User: What surface does the binder cover on this target, a Panacea domain-containing protein from Deinococcus?

Target sequence: MTSYPFQFDQDAAIAAMLYIAERVQGVTKHKMSKILYFADKAHLERYGRFITGDQYVAMEHGPVPSTVLGLIDQVDDRKNQQQGLFGSPMADLIQVQYTDNRPVIRPKAKADLDALSDSDLMCLDEAIAEYGPVVNFKHLSDLSHDAAWNATERNQRMRIEAIASTFEDPDLVLEHLKDPTP

Starting binder sequence: MDEEERELANALVFFIRKNSKDKEKADELISKLREVVRTRDPDLAREVRRELREEFGMNASAISNGRYYGRLLE

Structure prediction before any mutation:
Amino acid sequence: MTSYPFQFDQDAAIAAMLYIAERVQGVTKHKMSKILYFADKAHLERYGRFITGDQYVAMEHGPVPSTVLGLIDQVDDRKNQQQGLFGSPMADLIQVQYTDNRPVIRPKAKADLDALSDSDLMCLDEAIAEYGPVVNFKHLSDLSHDAAWNATERNQRMRIEAIASTFEDPDLVLEHLKDPTP
Amino acid sequence: MDEEERELANALVFFIRKNSKDKEKADELISKLREVVRTRDPDLAREVRRELREEFGMNASAISNGRYYGRLLE
Repeated sequence: MTSYPFQFDQDAAIAAMLYIAERVQGVTKHKMSKILYFADKAHLERYGRFITGDQYVAMEHGPVPSTVLGLIDQVDDRKNQQQGLFGSPMADLIQVQYTDNRPVIRPKAKADLDALSDSDLMCLDEAIAEYGPVVNFKHLSDLSHDAAWNATERNQRMRIEAIASTFEDPDLVLEHLKDPTP
Repeated sequence: MDEEERELANALVFFIRKNSKDKEKADELISKLREVVRTRDPDLAREVRRELREEFGMNASAISNGRYYGRLLE
């Protein structure tokens, strides 16, 4: 069995979410998910790791960062699975506000830039610049229906091999992930 | 070696391989980096840092976040 090569980095993931929310006015959960996907994908291609370390799931409207989505859902009143969890630490960091029936992520704290490297920020800035302005929901979804998403059964975890297959040099990345220790 | 230093070393190996136009030179630099990891030789660490700057314009700290205390290539 091929183990997943990344460990989820909660501090980096939270910092990335806040960083995006500070720069993309009215960012929806959908758009946040796609910006994170494209930033993580670019960072993997260039630097051999994700920013967040998350596992992506091929949902109908594109790849979704499963652990990050779970963190957001802790403060989403329409998704909260347990009524007594209103004490979540995420409640100090983000708010989910429904605007026109869409869940918008509002930052309640400043992004902790000490949790992100310069390369993390570069990839985030690029994804924000490219996808932040995309207004049309379907268009953004279509952009995220890349070869990796198409190679994955709906609602299944996207394999790193599938994501890497979208890169200019997939084997460079995959060989690195099998034996990263210098 | 702590987790942050290991992550930095791994990222540097990948970066060198991806961005080098000279495979033999890349392999030599990676070998030096591996020796720094093993021995913590400060003179070799400075040499690796210098080559990263000269060949790639890369400060090793650019891919390590500010929370990590990275002493591998100081």

Advisor: The 74-residue minibinder covers the target's Glu45 to Arg49, an acidic stretch from Asp114 to Ser119, and the C-terminal segment from Leu172 to Pro182. All structures and binding outcomes here are a model's predictions, not experimental observations.

User: What happens when the binder takes A11T and A62N?

Advisor: The modelled interface improves, and this variant becomes the working design. In the binder's first helix, Thr11 rests against target Tyr47, which alanine only grazed. Asn62, in the fourth helix, keeps the backbone hydrogen bonds to target Asp118 and Ser119. Fuller contact with the tyrosine may help, but neither change is tested alone.

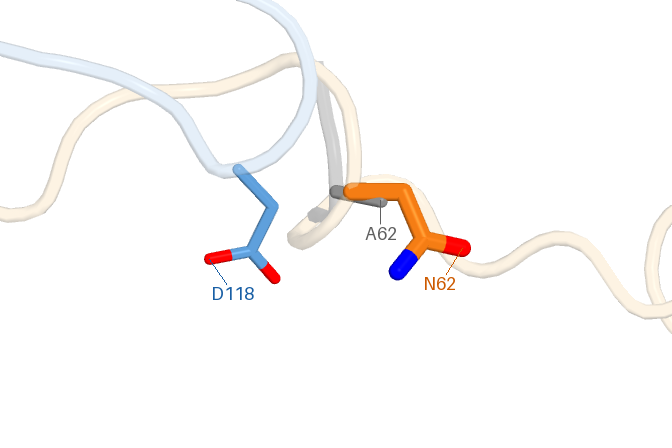
A62N beside target Asp118, with the old side chain gray, the new one orange and target residues blue. These views use one predicted model apiece and draw its polar contacts as dashes; the description keeps to bonds found in a majority of the models.

User: What about F14M with V37I?

Advisor: The modelled interface deteriorates sharply, with no reliable placement of the binder. Binder Phe14, in the first helix, lay among target Glu45 to Gly48, Leu172, Val173 and His176, while second-helix Val37 only brushed target Pro182. Flexible methionine probably fills that site less well than a ring, though Ile37 may contribute.

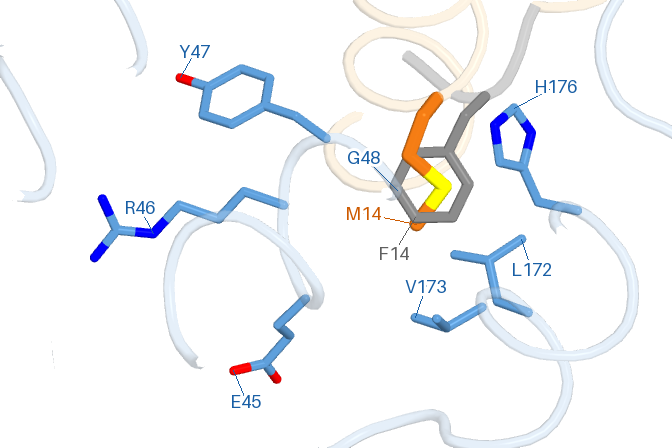
F14M among target Glu45 to Gly48, Leu172, Val173 and His176.

User: And R67Y?

Advisor: Again the modelled interface deteriorates greatly, leaving the binding arrangement uncertain. The binder's loop residue Arg67 formed a salt bridge with target Asp11 and a backbone hydrogen bond with target Asp114. Neutral tyrosine cannot replace the charge pairing, a likely cause.

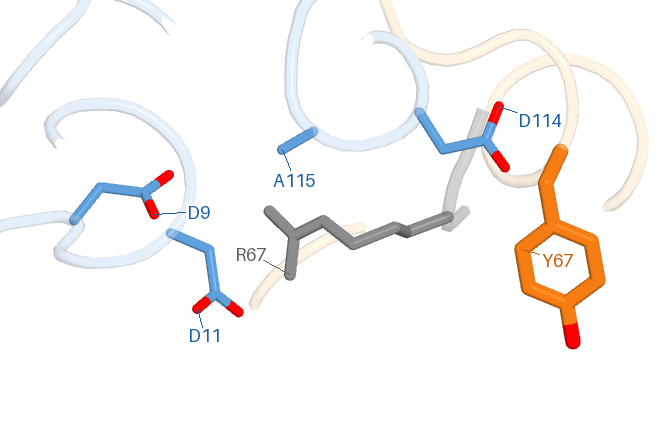
R67Y laid onto the earlier pose, with target Asp9, Asp11, Asp114 and Ala115.

User: What does N10R do?

Advisor: It improves the modelled interface and is carried forward. In the binder's first helix, Asn10 reached only target Pro180. Arg10 hydrogen-bonds to the backbone of target His176, Asp179 and Pro180, and also lies along Thr181 and Pro182. Its length and hydrogen-bond donors seem to suit the exposed carbonyls of this tail.

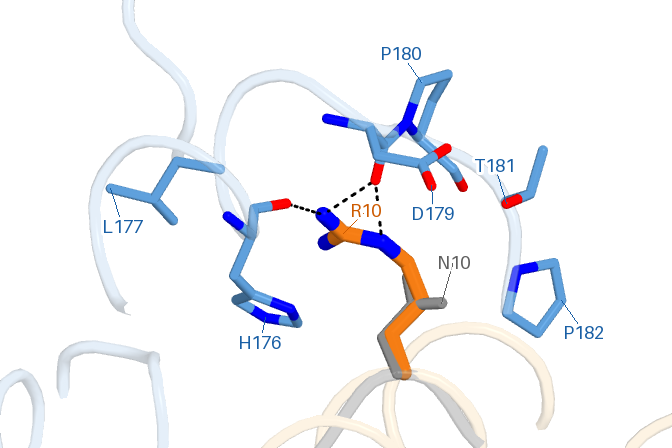
N10R beside target His176, Leu177 and Asp179 to Pro182.

User: How does K18M fare?

Advisor: The modelled interface deteriorates substantially. Binder Lys18, in the first helix, touched target Glu45, Arg46 and Leu172, whereas methionine keeps only the leucine. This suggests that a positive tip near the glutamate matters, beyond the hydrophobic stem.

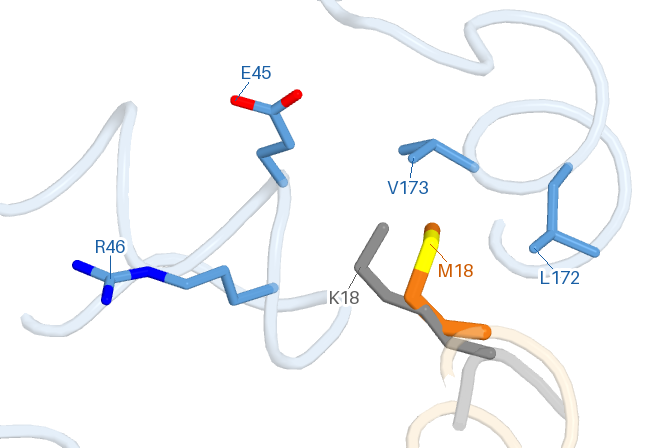
K18M with target Glu45, Arg46, Leu172 and Val173.

User: Suppose D43S and R67P go in together?

Advisor: The modelled interface deteriorates. Binder position 43, in the third helix, has no lasting target contact either way. Pro67 touches target Ala115 but gives up the salt bridge to Asp11, and binder Asn65 loses target Ala115 and Leu116. Proline may both remove a useful charge and reshape the loop, though its effect is not isolated.

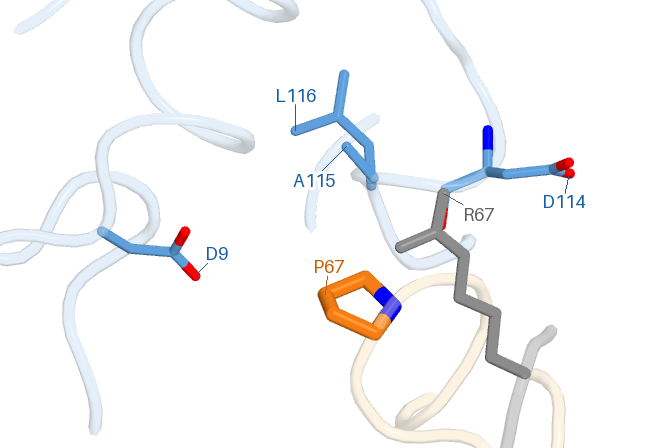
R67P with the old binder laid onto the new pose, near target Asp9 and Asp114 to Leu116.

User: What comes of N65S?

Advisor: The modelled interface is essentially unchanged, so the working design stays. In the binder's loop, serine meets target Ala115 and Leu116 just as asparagine did, so either small polar residue appears adequate.

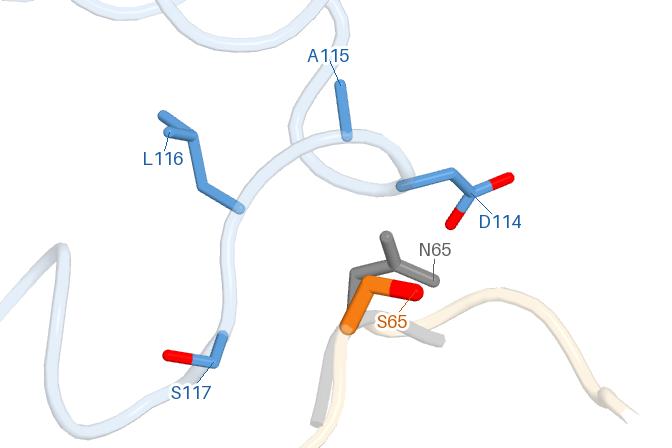
N65S beside target Asp114 to Ser117.

User: And R6L, K18R and R67P combined?

Advisor: Together they make the modelled interface deteriorate. In the binder's first helix, Leu6 loses arginine's hydrogen bond to the target Pro180 backbone, and nearby Arg10 lets go of target His176 and Asp179. Binder Pro67 has no persistent target contact. Binder Arg18 gains a hydrogen bond to the target Glu45 backbone, but the losses may outweigh it.

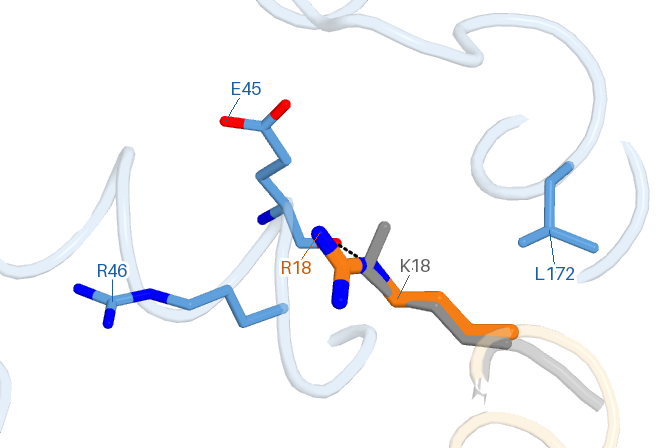
K18R with target Glu45, Arg46 and Leu172.

User: What about K18R, N65S and Y69K?

Advisor: With these the modelled interface improves, and all three enter the working design. Binder Arg18 keeps lysine's contacts and adds the hydrogen bond to the target Glu45 backbone. In the binder's loop, Ser65 retains its contacts, and position 69 has no stable partner before or after. Arg18 is a plausible contributor, but the credit cannot be assigned.

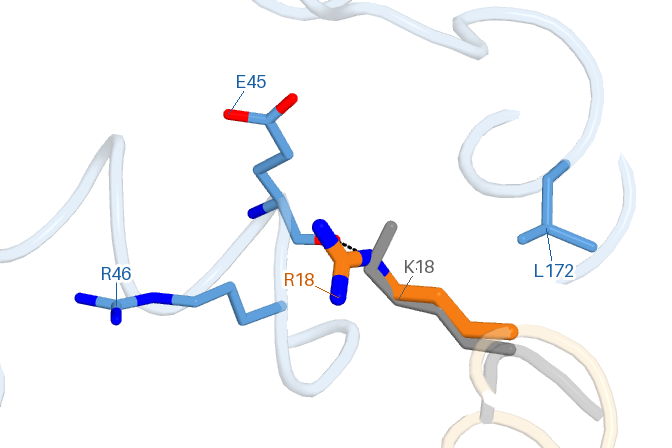
K18R beside target Glu45, Arg46 and Leu172.

User: How does R67M turn out?

Advisor: The modelled interface deteriorates. Binder Arg67 had salt bridges to target Asp11 and Asp112 and a backbone hydrogen bond to Asp114; methionine holds no consistent contact. Length without charge seems insufficient in these acidic surroundings.

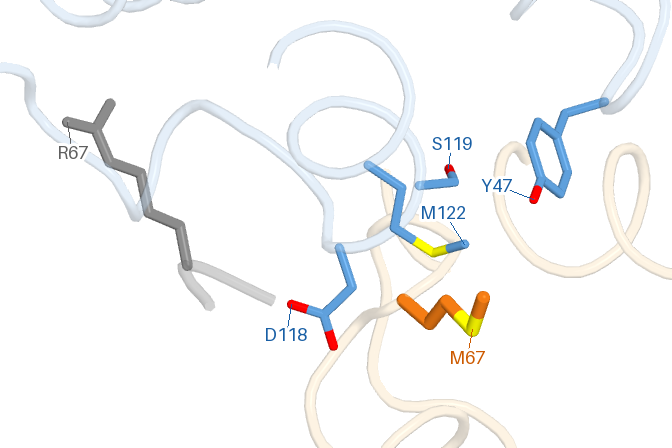
R67M with the old binder laid onto the new pose, showing target Tyr47, Asp118, Ser119 and Met122.

User: And R17N with R67Q?

Advisor: Here the modelled interface deteriorates markedly. Binder position 17, in the first helix, only skims target Leu172 as either residue. Binder Gln67 loses the salt bridges and backbone hydrogen bond, keeping a faint touch on target Asp114. That fits a need for charge at 67, although Asn17 could share the blame.

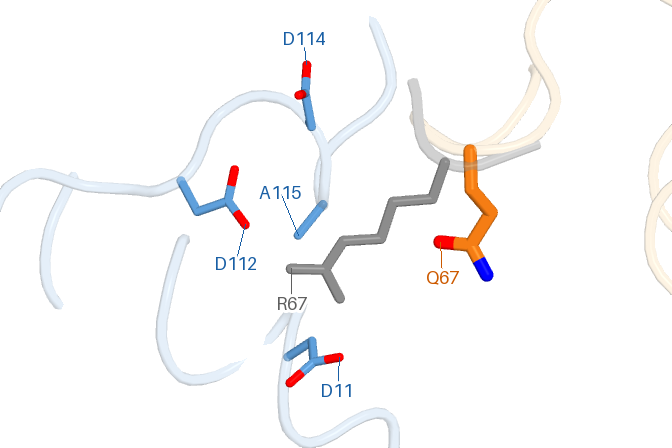
R67Q with target Asp11, Asp112, Asp114 and Ala115.

User: What do R10Y and N62F give?

Advisor: The modelled interface holds about level, and neither is kept. Binder Tyr10 still hydrogen-bonds to the backbone of target His176 and Asp179, but loses Thr181 and Pro182. Binder Phe62 keeps the backbone bonds, trading a further hydrogen bond to target Asp118 for contacts that include Tyr47 and Met122. Both may be tolerated, or their effects may cancel.

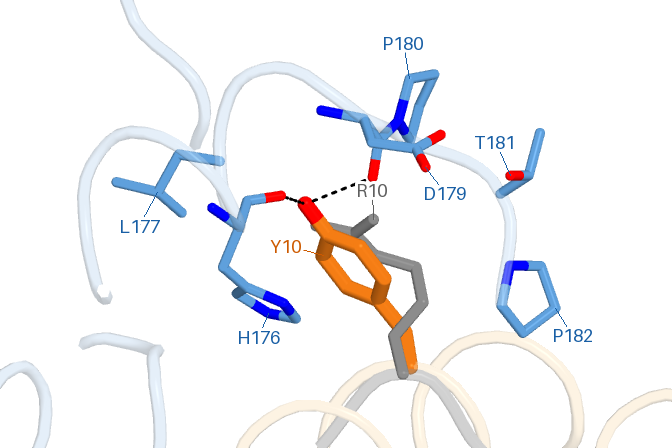
R10Y beside target His176, Leu177 and Asp179 to Pro182.

User: And N62S?

Advisor: It leaves the modelled interface much the same and is not adopted. Binder Ser62 touches target Asp118 without asparagine's extra hydrogen bond, while the backbone bonds to Asp118 and Ser119 persist. That extra bond therefore looks dispensable.

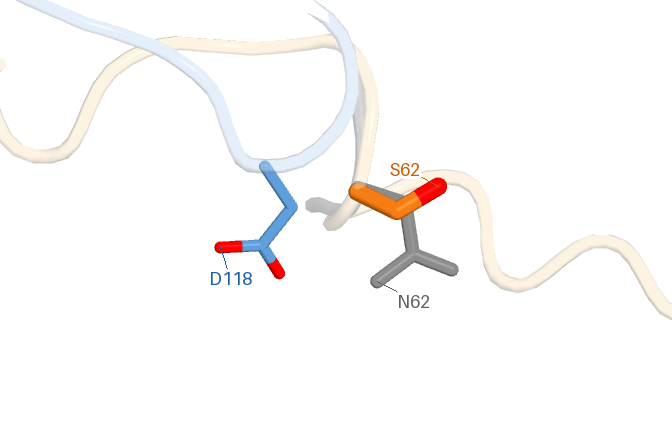
N62S beside target Asp118.

User: What follows from V13Q and R17P?

Advisor: The modelled interface deteriorates severely. Binder Gln13 hydrogen-bonds to the backbone of target Pro182, which valine scarcely reached, but Pro17 loses the light touch on target Leu172. Binder Arg18 also parts from target Glu45 and Arg46. Proline lacks the backbone NH a helix needs, so it may distort the first helix, though the changes are not separated.

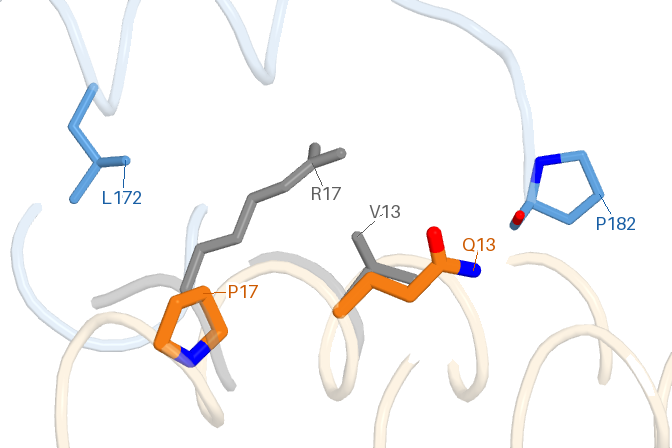
V13Q and R17P with target Leu172 and Pro182.

User: What about F14R with R18F?

Advisor: The modelled interface deteriorates heavily, and no dependable pose emerges. The swap puts a charge in the largely hydrophobic site of binder Phe14, and a ring where binder Arg18 hydrogen-bonded to target Glu45. Either mismatch could be responsible.

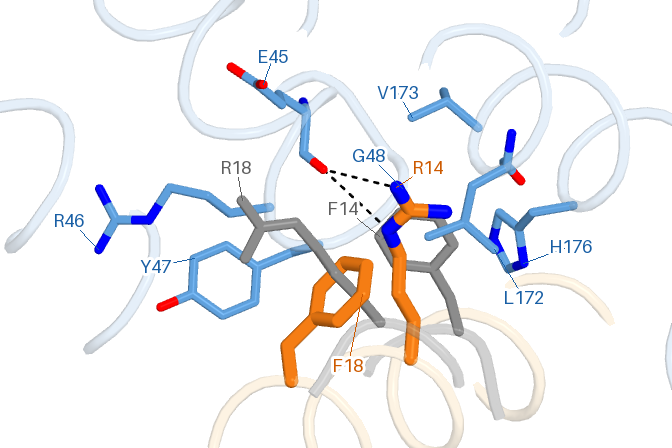
F14R and R18F with target Glu45 to Gly48, Leu172, Val173 and His176.

User: And N62K?

Advisor: The modelled interface improves, making this the working design. Binder Lys62 preserves the backbone bonds and lies along target Asp118, Ser119 and Met122. Binder Ser65 gains hydrogen bonds to target Asp118 while leaving Leu116. There are apparent costs, including binder Glu7 approaching the like-charged target Asp9 and binder Ile63 losing its hydrogen bond to target Arg49. Since phenylalanine also reached the methionine without an overall gain, lysine's charge near Asp118 may be what helps.

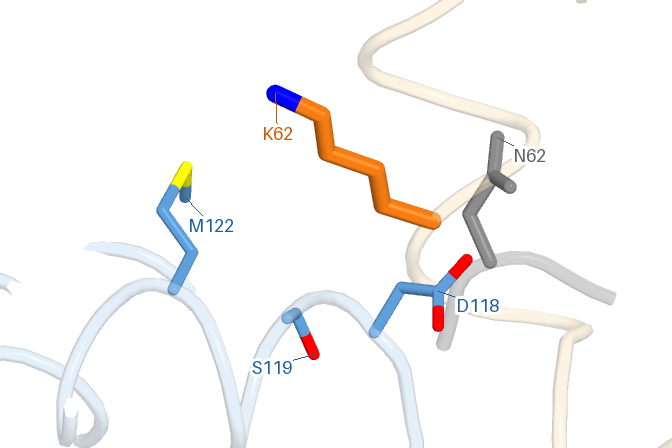
N62K with target Asp118, Ser119 and Met122.

User: Which design is best overall?

Advisor: That last variant, whose modelled interface is confidently predicted and far better than the starting one. It carries N10R, A11T, K18R, A62K, N65S and Y69K.

Final binder sequence: MDEEERELARTLVFFIRRNSKDKEKADELISKLREVVRTRDPDLAREVRRELREEFGMNASKISSGRYKGRLLE

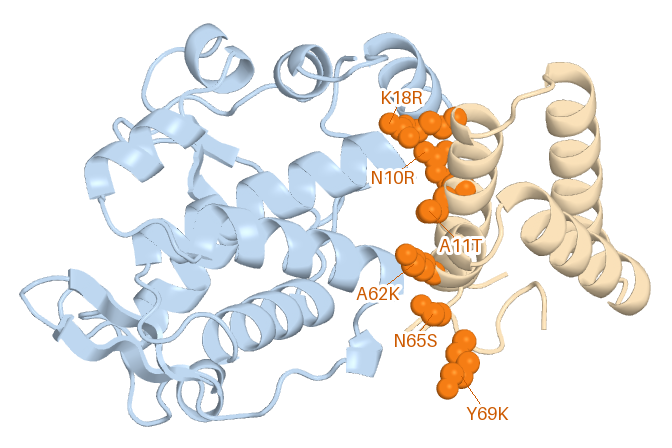
The final complex, with the target pale blue, the binder pale orange and side chains that differ from the start as orange spheres.

User: What does this target want from a binder?

Advisor: The predictions favor a first helix with phenylalanine at 14, seated between the target's Glu45 to Gly48 and its C-terminal helix. Around it, they favor a long hydrogen-bond donor such as arginine at binder position 10 for the target's tail, and a positive residue at 18 near target Glu45. Binder Thr11, Phe15 and Ile63 cover target Tyr47.

On the acidic side, they favor arginine at binder position 67, which pairs with target Asp9 in the final model and with Asp11 or Asp112 earlier. Binder position 62 keeps its backbone bonds with varied side chains and does best as lysine, while 65 accepts serine or asparagine.

The predictions argue against replacing binder Phe14, removing the charge at 18 or 67, or putting proline in the first helix, though the evidence on Phe14 and proline comes only from combined changes.